Editing a minibinder against FlmC

The target is flagellin modification protein FlmC from Caulobacterales: MILAVLQARMSSSRMPGAVMSPVLGEPMIWRQIERIRRARTLDKLVVATSSAASDDALAGFLLGRGVSVYRGAHFDLLDCFSTCAAAWSPSHAVRLTADCPLTDPQIIDQAVRLALETGADYASNCVNPTYPAGLEVEVMTTEAVMAAAAATHDPADREQVTPFFRRDPDRFTQAHLTRYLDLSSLRWTVDRPEDFAFVRAVFQRFHAVDPGFGLADILELLDERPDLAALASRERETPAEHDPVAVAAAA

The starting binder is: MSRYPGEPVDEERQGRKEWEVYLDFDGFAYVVAWEEDDDLTFSVRIPASNSEAFRRRIRRLAKRLLRLV

Co-folded model of the target and the binder:
């Protein structure tokens, strides 16, 4: 059983409430869920959010849409991720974050299949990255998740969740999904207002006519629209400025 | 075209699909697979050994990676 865990929070220091902001009339997180559900290798999707009152509205929305919700630790995101995974007892947990509305279901399937075929403890496109930021997929065995949660006490690992898997090659076997052409200068995450303009333009172009759109389709759009290419091309930010699960209510 | 620096210690082409194996000074073997003219590369890192059993395991792993290509 392959479990996708989408980590999301309403609180954010940079773009409060982004996950609930509308994209073609629906919350951004809902558009991301629709895309995640197009993946063919996932058996279940759970949204993991905090038990803090600030996440009640997000949890209520998701439950109203029939989405499974797990409420865990607000400040220990590795604990939240690992206890969420433990509740469903999967063979593998796939980590996704709510600042990535352009999540690509084909890349999810490629990463899951890579993990299954190799038996790797950790399979991702995040090591020596070659994909646009916002297309990250990390697949871990449940055993590896539990081992990491028990082993690391580094506050950065508890906040960022997955650095421990990448740092210790002797403890965790790794498999990698990479591109020959390096696209990592592109940034398709939503953590500032201008990022949202880009994402909305992409959904406006494709959602009605090709809702299964992927990386190649977006790249063709950027070739046609230099203004969108400029919005999508930013220097890589430090991890501390990027909070992939954080959003707050904004109107 | 090679997708990992250095010289492979084992390799095979099956039409447009290819795999290579590299041994590195870090004590790991790297198994790499791709299709000609495709941008996508799959790789896995495992502890290296000089045993014949390891060589057989590596070739089986490479063939499994080709299923993804």
């Amino acid at each position: 059983m392959i479990l996708a865990v989408l980590q999301a929070r309403m609180s954010s220091s940079r773009m409060p409430g982004a996950v609930m902001s509308p994209v073609l009339g629906e919350p951004m997180i809902w558009r991301q869920i629709e895309r995640i559900r197009r993946a063919r290798t996932l058996d279940k999707l759970v949204v993991a959010t905090s038990s803090a009152a600030s996440d009640d509205a997000l949890a209520g929305f998701l439950l109203g849409r029939g989405v499974s919700v797990y409420r865990g630790a607000h400040f220990d995101l590795l604990d939240c991720f690992s206890t969420c995974a433990a509740a469903w007892s999967p063979s593998h947990a796939v980590r996704l974050t709510a600042d990535c509305p352009l999540t690509d279901p084909q890349i999810i399937d490629q990463a899951v299949r890579l993990a299954l075929e190799t038996g790797a403890d950790y399979a991702s496109n995040c090591v020596n990255p070659t994909y646009p930021a916002g297309l990250e997929v990390e697949v871990m065995t449940t055993e590896a998740v539990m081992a990491a949660a028990a082993a690391t006490h580094d506050p950065a690992d508890r906040e960022q969740v997955t650095p421990f898997f990448r740092r210790d090659p002797d403890r965790f076997t790794q498999a990698h999904l990479t591109r020959y052409l390096d696209l990592s200068s592109l940034r398709w995450t939503v953590d500032r207002p201008e990022d949202f303009a880009f994402v909305r333009a992409v959904f406006q172009r494709f959602h009605a006519v090709d809702p299964g759109f992927g990386l190649a389709d977006i790249l063709e759009l950027l070739d046609e629209r230099p203004d969108l290419a400029a919005l999508a091309s930013r220097e890589r930010e430090t991890p501390a400025e990027h909070d992939p699960v954080a959003v707050a209510a904004a109107a | 075209m090679s997708r990992y620096p250095g010289e492979p210690v084992d390799e095979e082409r099956q039409g447009r699909k290819e795999w290579e194996v590299y041994l590195d000074f870090d004590g790991f073997a790297y198994v790499v697979a791709w299709e000609e003219d495709d941008d996508l590369t799959f790789s896995v890192r495992i502890p290296a050994s000089n045993s014949e059993a390891f060589r057989r395991r590596i070739r089986r792993l490479a063939k499994r990676l080709l299923r993804l290509v």

All structures and effects on binding described here are computed predictions, not laboratory measurements.

Binder loop residue D39 contacts target R179, Y180 and L181, forming a salt bridge with R179, while binder helix residue R64 forms one with target E117. Is the D39I, R64Y variant a tighter or a looser binder than the start?

Prediction: Far looser. The variant cannot be placed reliably on the target. Losing both salt bridges is a plausible cause, though the edits' effects cannot be separated.

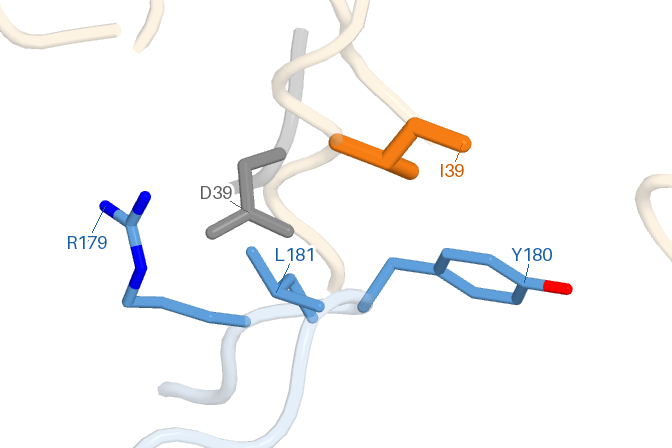
D39I beside target R179, Y180 and L181, with the old side chain gray, the new one orange and target residues blue. In every panel, a dashed line is a polar contact in that particular model; a bond that most other predictions lack is treated as absent in the text.

Binder Y30 has no steady target contact, while strand residue R45 touches target P169 and pairs backbones with Q174. How would affinity change with Y30N and R45Y?

Prediction: It falls sharply. No dependable binding arrangement emerges. Tyrosine may fit poorly at position 45, or asparagine may weaken the binder's sheet.

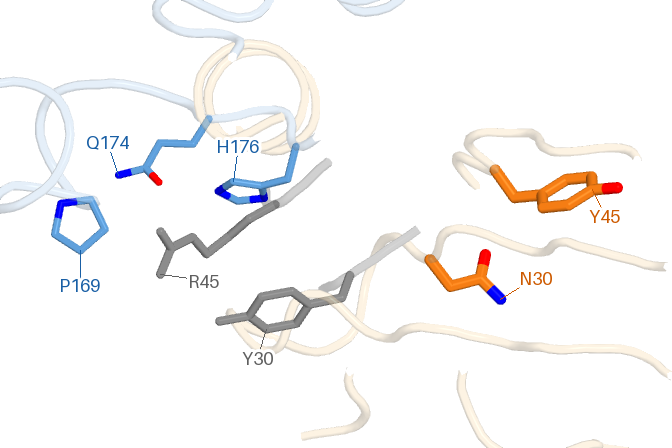
R45Y and Y30N laid onto the earlier pose, near target P169, Q174 and H176.

Binder D39 holds its salt bridge to target R179, and nearby binder T41 pairs backbones with target T178. Does D39L with T41I qualify as an improvement?

Prediction: It doesn't; binding goes down. Binder I41 keeps the backbone bond, but L39 only grazes target T178, R179 and Y180. The lost salt bridge and hydrogen bonds at 39 are the likelier cause.

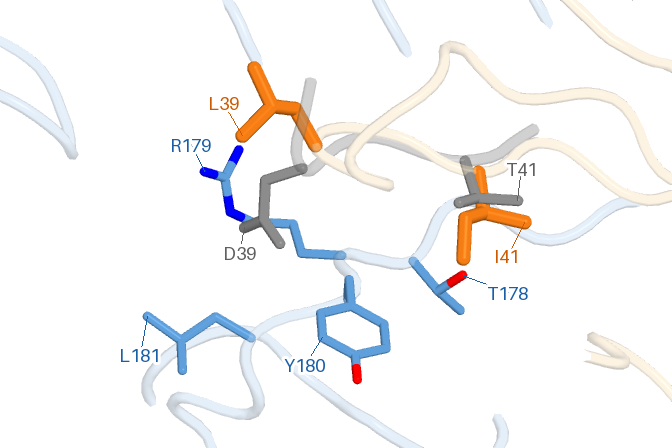
D39L and T41I with target T178, R179, Y180 and L181.

L40, on the binder strand that pairs with the target, rests against target L177. Is L40T favorable or unfavorable for binding?

Prediction: Strongly favorable, making this the best design so far. Binder T40 only brushes target Q110, Y131, L177 and T178, and binder D39 loses some contacts with target Y180 and L181. The contacts do not explain the gain; perhaps a smaller, strand-favoring residue lets the strands settle together.

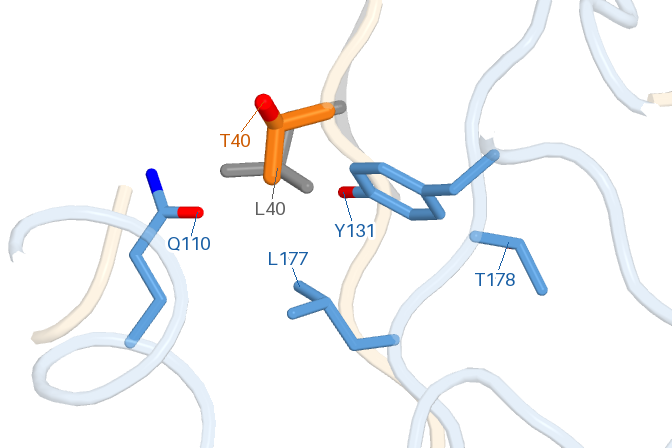
L40T among target Q110, Y131, L177 and T178.

L65, on the binder's helix, lightly touches target L114 and T118. Does L65K reduce binding?

Prediction: Yes, severely. The binder's placement becomes uncertain. Lysine probably puts a charge where the helix needs a nonpolar face.

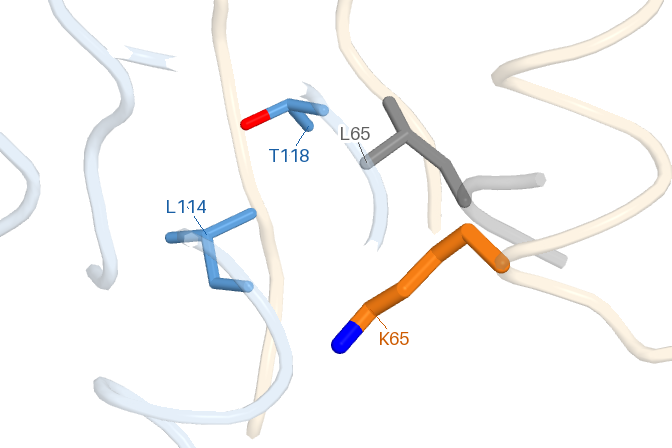
L65K laid onto the earlier pose, near target L114 and T118.

In the binder's sheet, F28 lies against target P169, and V44 against target T118 and A175. Is the F28E, V44I variant tighter or looser than the best design so far?

Prediction: Neither; affinity is about the same, and the edits are not kept. Binder I44 also reaches target T173. Binder E28 sits near the like-charged target D170, which gains a salt bridge with binder R45. Gains and penalties may cancel.

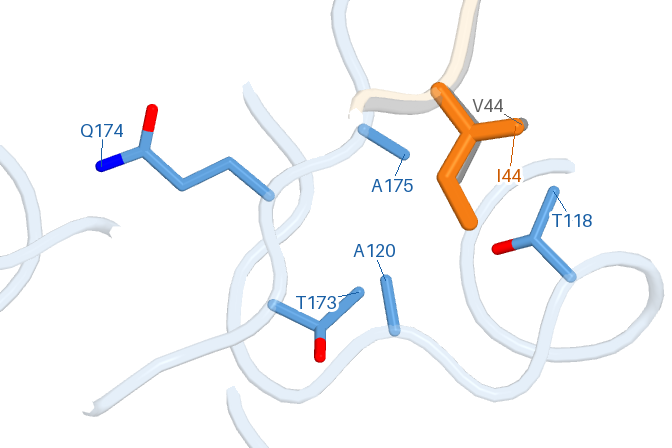
V44I with target T118, A120, T173, Q174 and A175.

Binder R45 touches target P169 and hydrogen-bonds to Q174, while binder R64 leans on target E117. Imagine the best design so far with R45G and R64W. How would its affinity compare?

Prediction: Much lower. The modelled complex is too uncertain to give new contacts. Glycine may loosen the pairing strand, and tryptophan removes a positive charge beside target E117; either could matter.

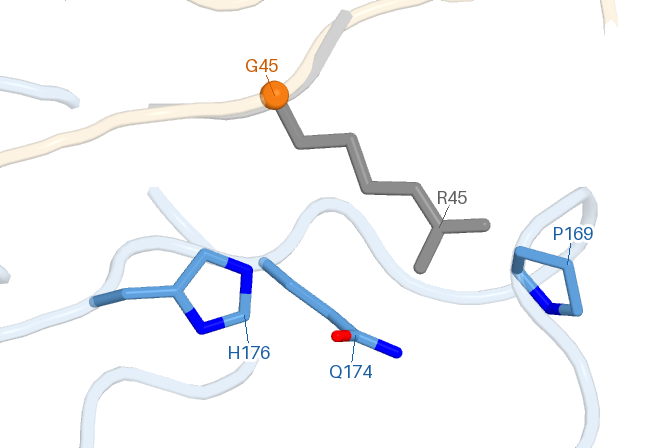
R45G laid onto the earlier pose, near target P169, Q174 and H176.

Binder T41 pairs with target T178, and binder F42 nestles against target Q110, L114 and L177. If only improvements are worth making, does T41Q with F42S qualify?

Prediction: It doesn't; binding drops steeply. Binder Q41 retains the backbone bond, but S42 merely skims target L114, H176 and L177, and contacts elsewhere with target L181 and A175 disappear. Removing the ring probably leaves a hydrophobic patch uncovered.

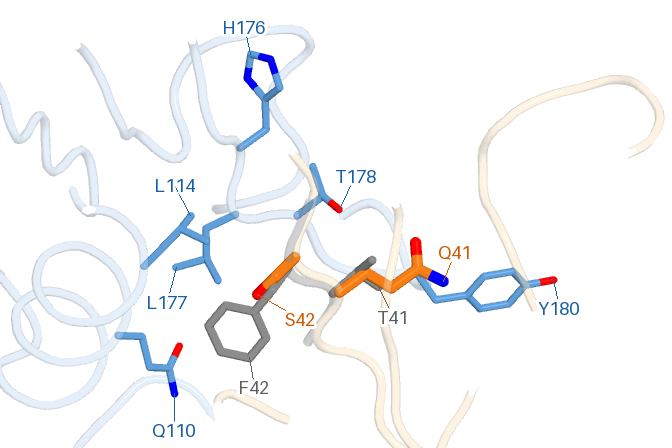
F42S and T41Q with target Q110, L114, H176, L177, T178 and Y180.

Binder D39 forms a salt bridge with target R179, touches L181 and pairs backbones with Y180. Is D39E favorable or unfavorable?

Prediction: Neither; it looks neutral, so D39 stays. Glutamate preserves those contacts and adds hydrogen bonds to the backbone of target Y180 and L181. Negative charge seems to matter more than length here.

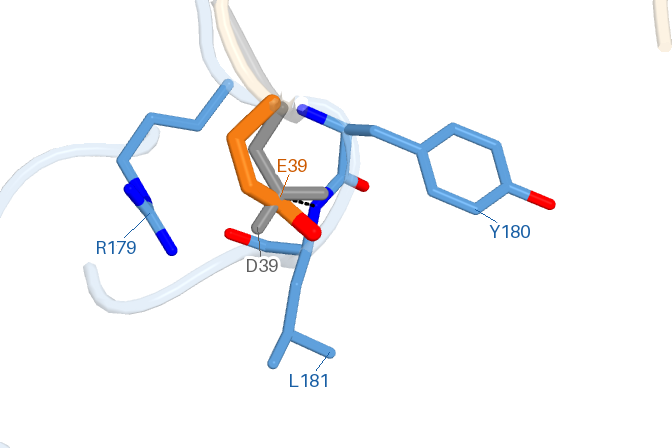
D39E beside target R179, Y180 and L181.

L68, near the end of the binder's helix, sits against target R113, L114 and E117. Does L68G reduce binding?

Prediction: Yes, greatly. Binder G68 offers only a backbone hydrogen bond to target R113. Contacts with target Q110, P169 and L181 also vanish, although binder R45 gains a salt bridge to target D170. Glycine likely sacrifices both hydrophobic packing and helix stability.

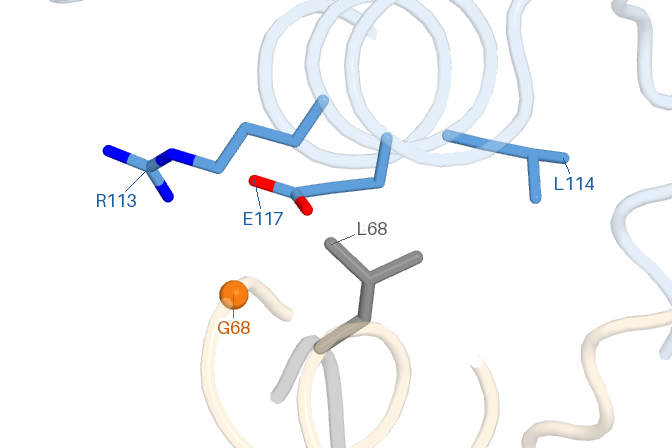
L68G with target R113, L114 and E117.

Binder strand residue E18 makes no lasting target contact, while V44 touches target T118 and A175. Is the E18I, V44I variant tighter or looser?

Prediction: Tighter, and both edits join L40T in the best design so far. Binder I44 adds target T173, I18 stays clear of the target, and F28 leaves target P169. Fuller packing or a steadier sheet could help, but neither edit is tested alone.

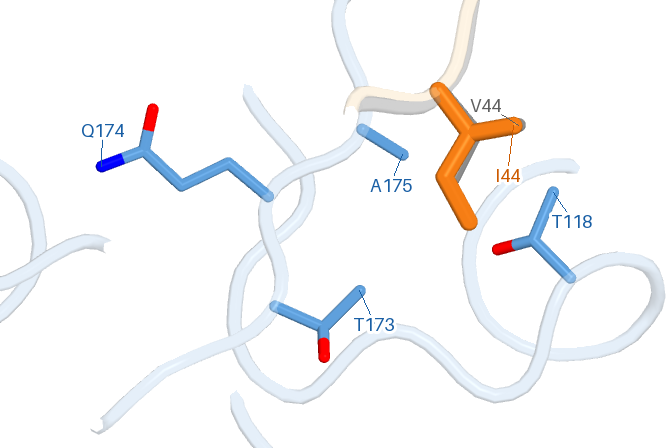
V44I with target T118, T173, Q174 and A175.

Binder T41 pairs with target T178, and binder helix residue L61 just reaches target T118. How would a version with T41K and L61R compare in affinity?

Prediction: Lower than the best design so far. Binder K41 keeps its pairing and touches target Y180, while binder R61 hydrogen-bonds to the backbone of target T118. Despite these and other gains, binder R3, D39 and I44 lose target Y180, L181 and T173, respectively. The long, charged side chains may disturb the fit.

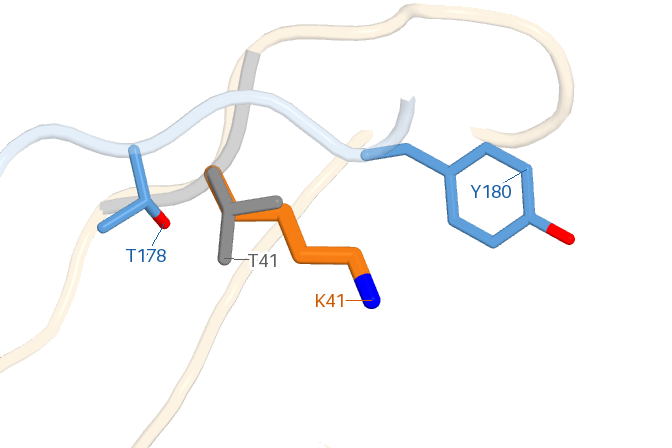
T41K beside target T178 and Y180.

Binder strand residue E20 has no steady partner on the target, and T41 bonds to target T178 through its backbone. Does E20R with T41V qualify as a gain?

Prediction: It doesn't; binding is flat, and neither edit is kept. Binder V41 retains the bond and R20 finds no partner. Binder F28 regains target P169 as binder R3 loses target Y180. Valine, shaped like threonine, probably supports the strand equally well.

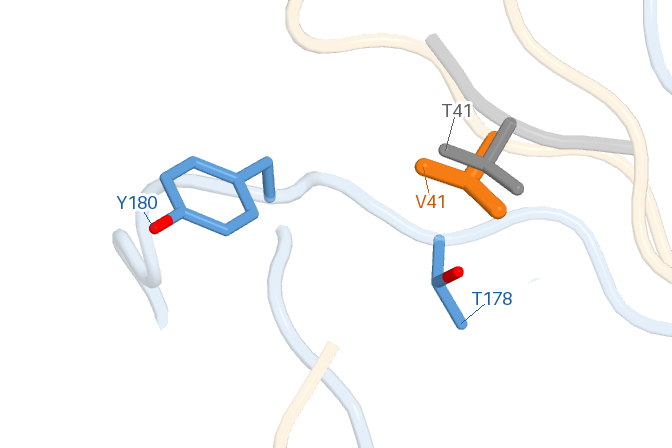
T41V beside target T178 and Y180.

Binder F28 now grazes target D170, while binder F42 covers target Q110, L114 and L177. Is F28M with F42L favorable or unfavorable?

Prediction: Unfavorable. Binder M28 still grazes target D170, but binder L42 holds only target L114. Binder T41 gains a hydrogen bond to target T178, which apparently cannot offset the reduced coverage.

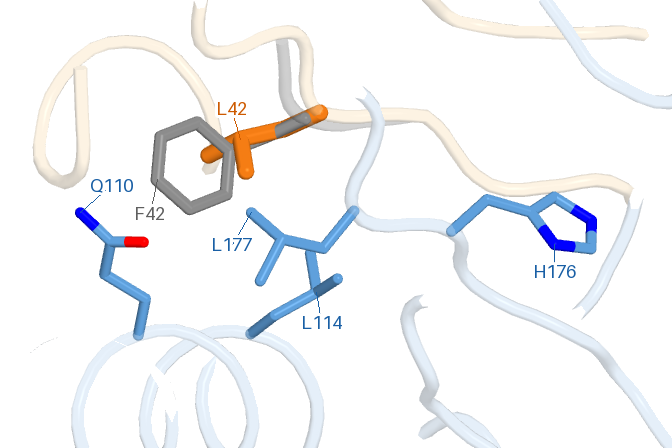
F42L with target Q110, L114, H176 and L177.

Neither F25, in a binder loop, nor I58, in its helix, consistently touches the target. Does F25P with I58A reduce binding?

Prediction: No, it increases it, and both edits are kept. Neither new residue engages the target, but binder Y30 now meets target H176, and binder R45 hydrogen-bonds to the backbone of target P169. The benefit is presumably indirect, through a shift in the binder's fold, and cannot be assigned to either edit.

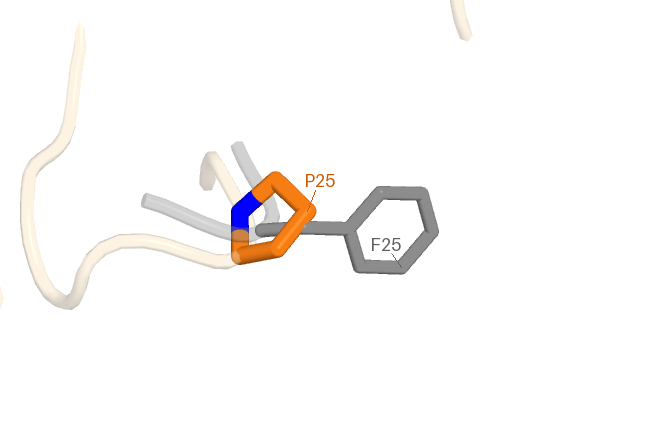
F25P, with no target residue close enough to be drawn.

The best design overall carries E18I, F25P, L40T, V44I and I58A, and is predicted to bind far better than the start, with a confidently modelled interface: MSRYPGEPVDEERQGRKIWEVYLDPDGFAYVVAWEEDDDTTFSIRIPASNSEAFRRRARRLAKRLLRLV

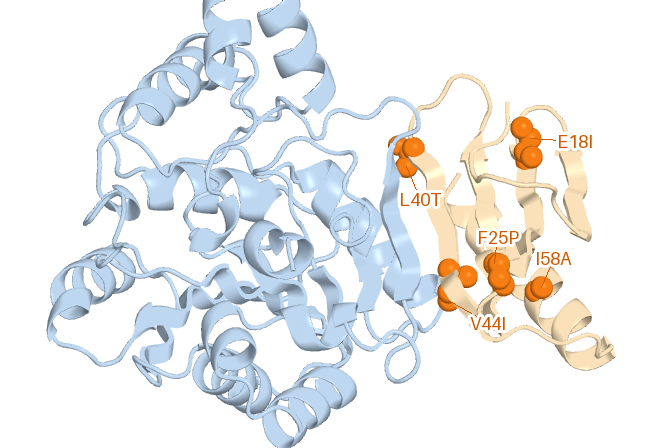
The final complex, with the target pale blue, the binder pale orange and side chains that differ from the start as orange spheres.

What does this target want from a binder? The predictions favor a strand that pairs with the target's backbone, joining binder positions 39, 41, 43 and 45 to target Y180, T178, H176 and Q174. Along it, they favor an acid at 39 for target R179, threonine over leucine at 40, and phenylalanine at 42 against target Q110, L114 and L177. Threonine or valine appears to suit 41, isoleucine fits at 44, and arginine at 45 reaches target P169 and D170.

On the binder's helix, the predictions favor leucines at 65 and 68, facing the target helix around L114 and T118, and the best design retains arginines at 64 and 67 beside target E117. They argue against lysine at 65 and glycine at 68. Less certainly, since the evidence comes from paired edits, they also disfavor hydrophobic residues at 39, smaller ones at 42, and replacing R45 or R64.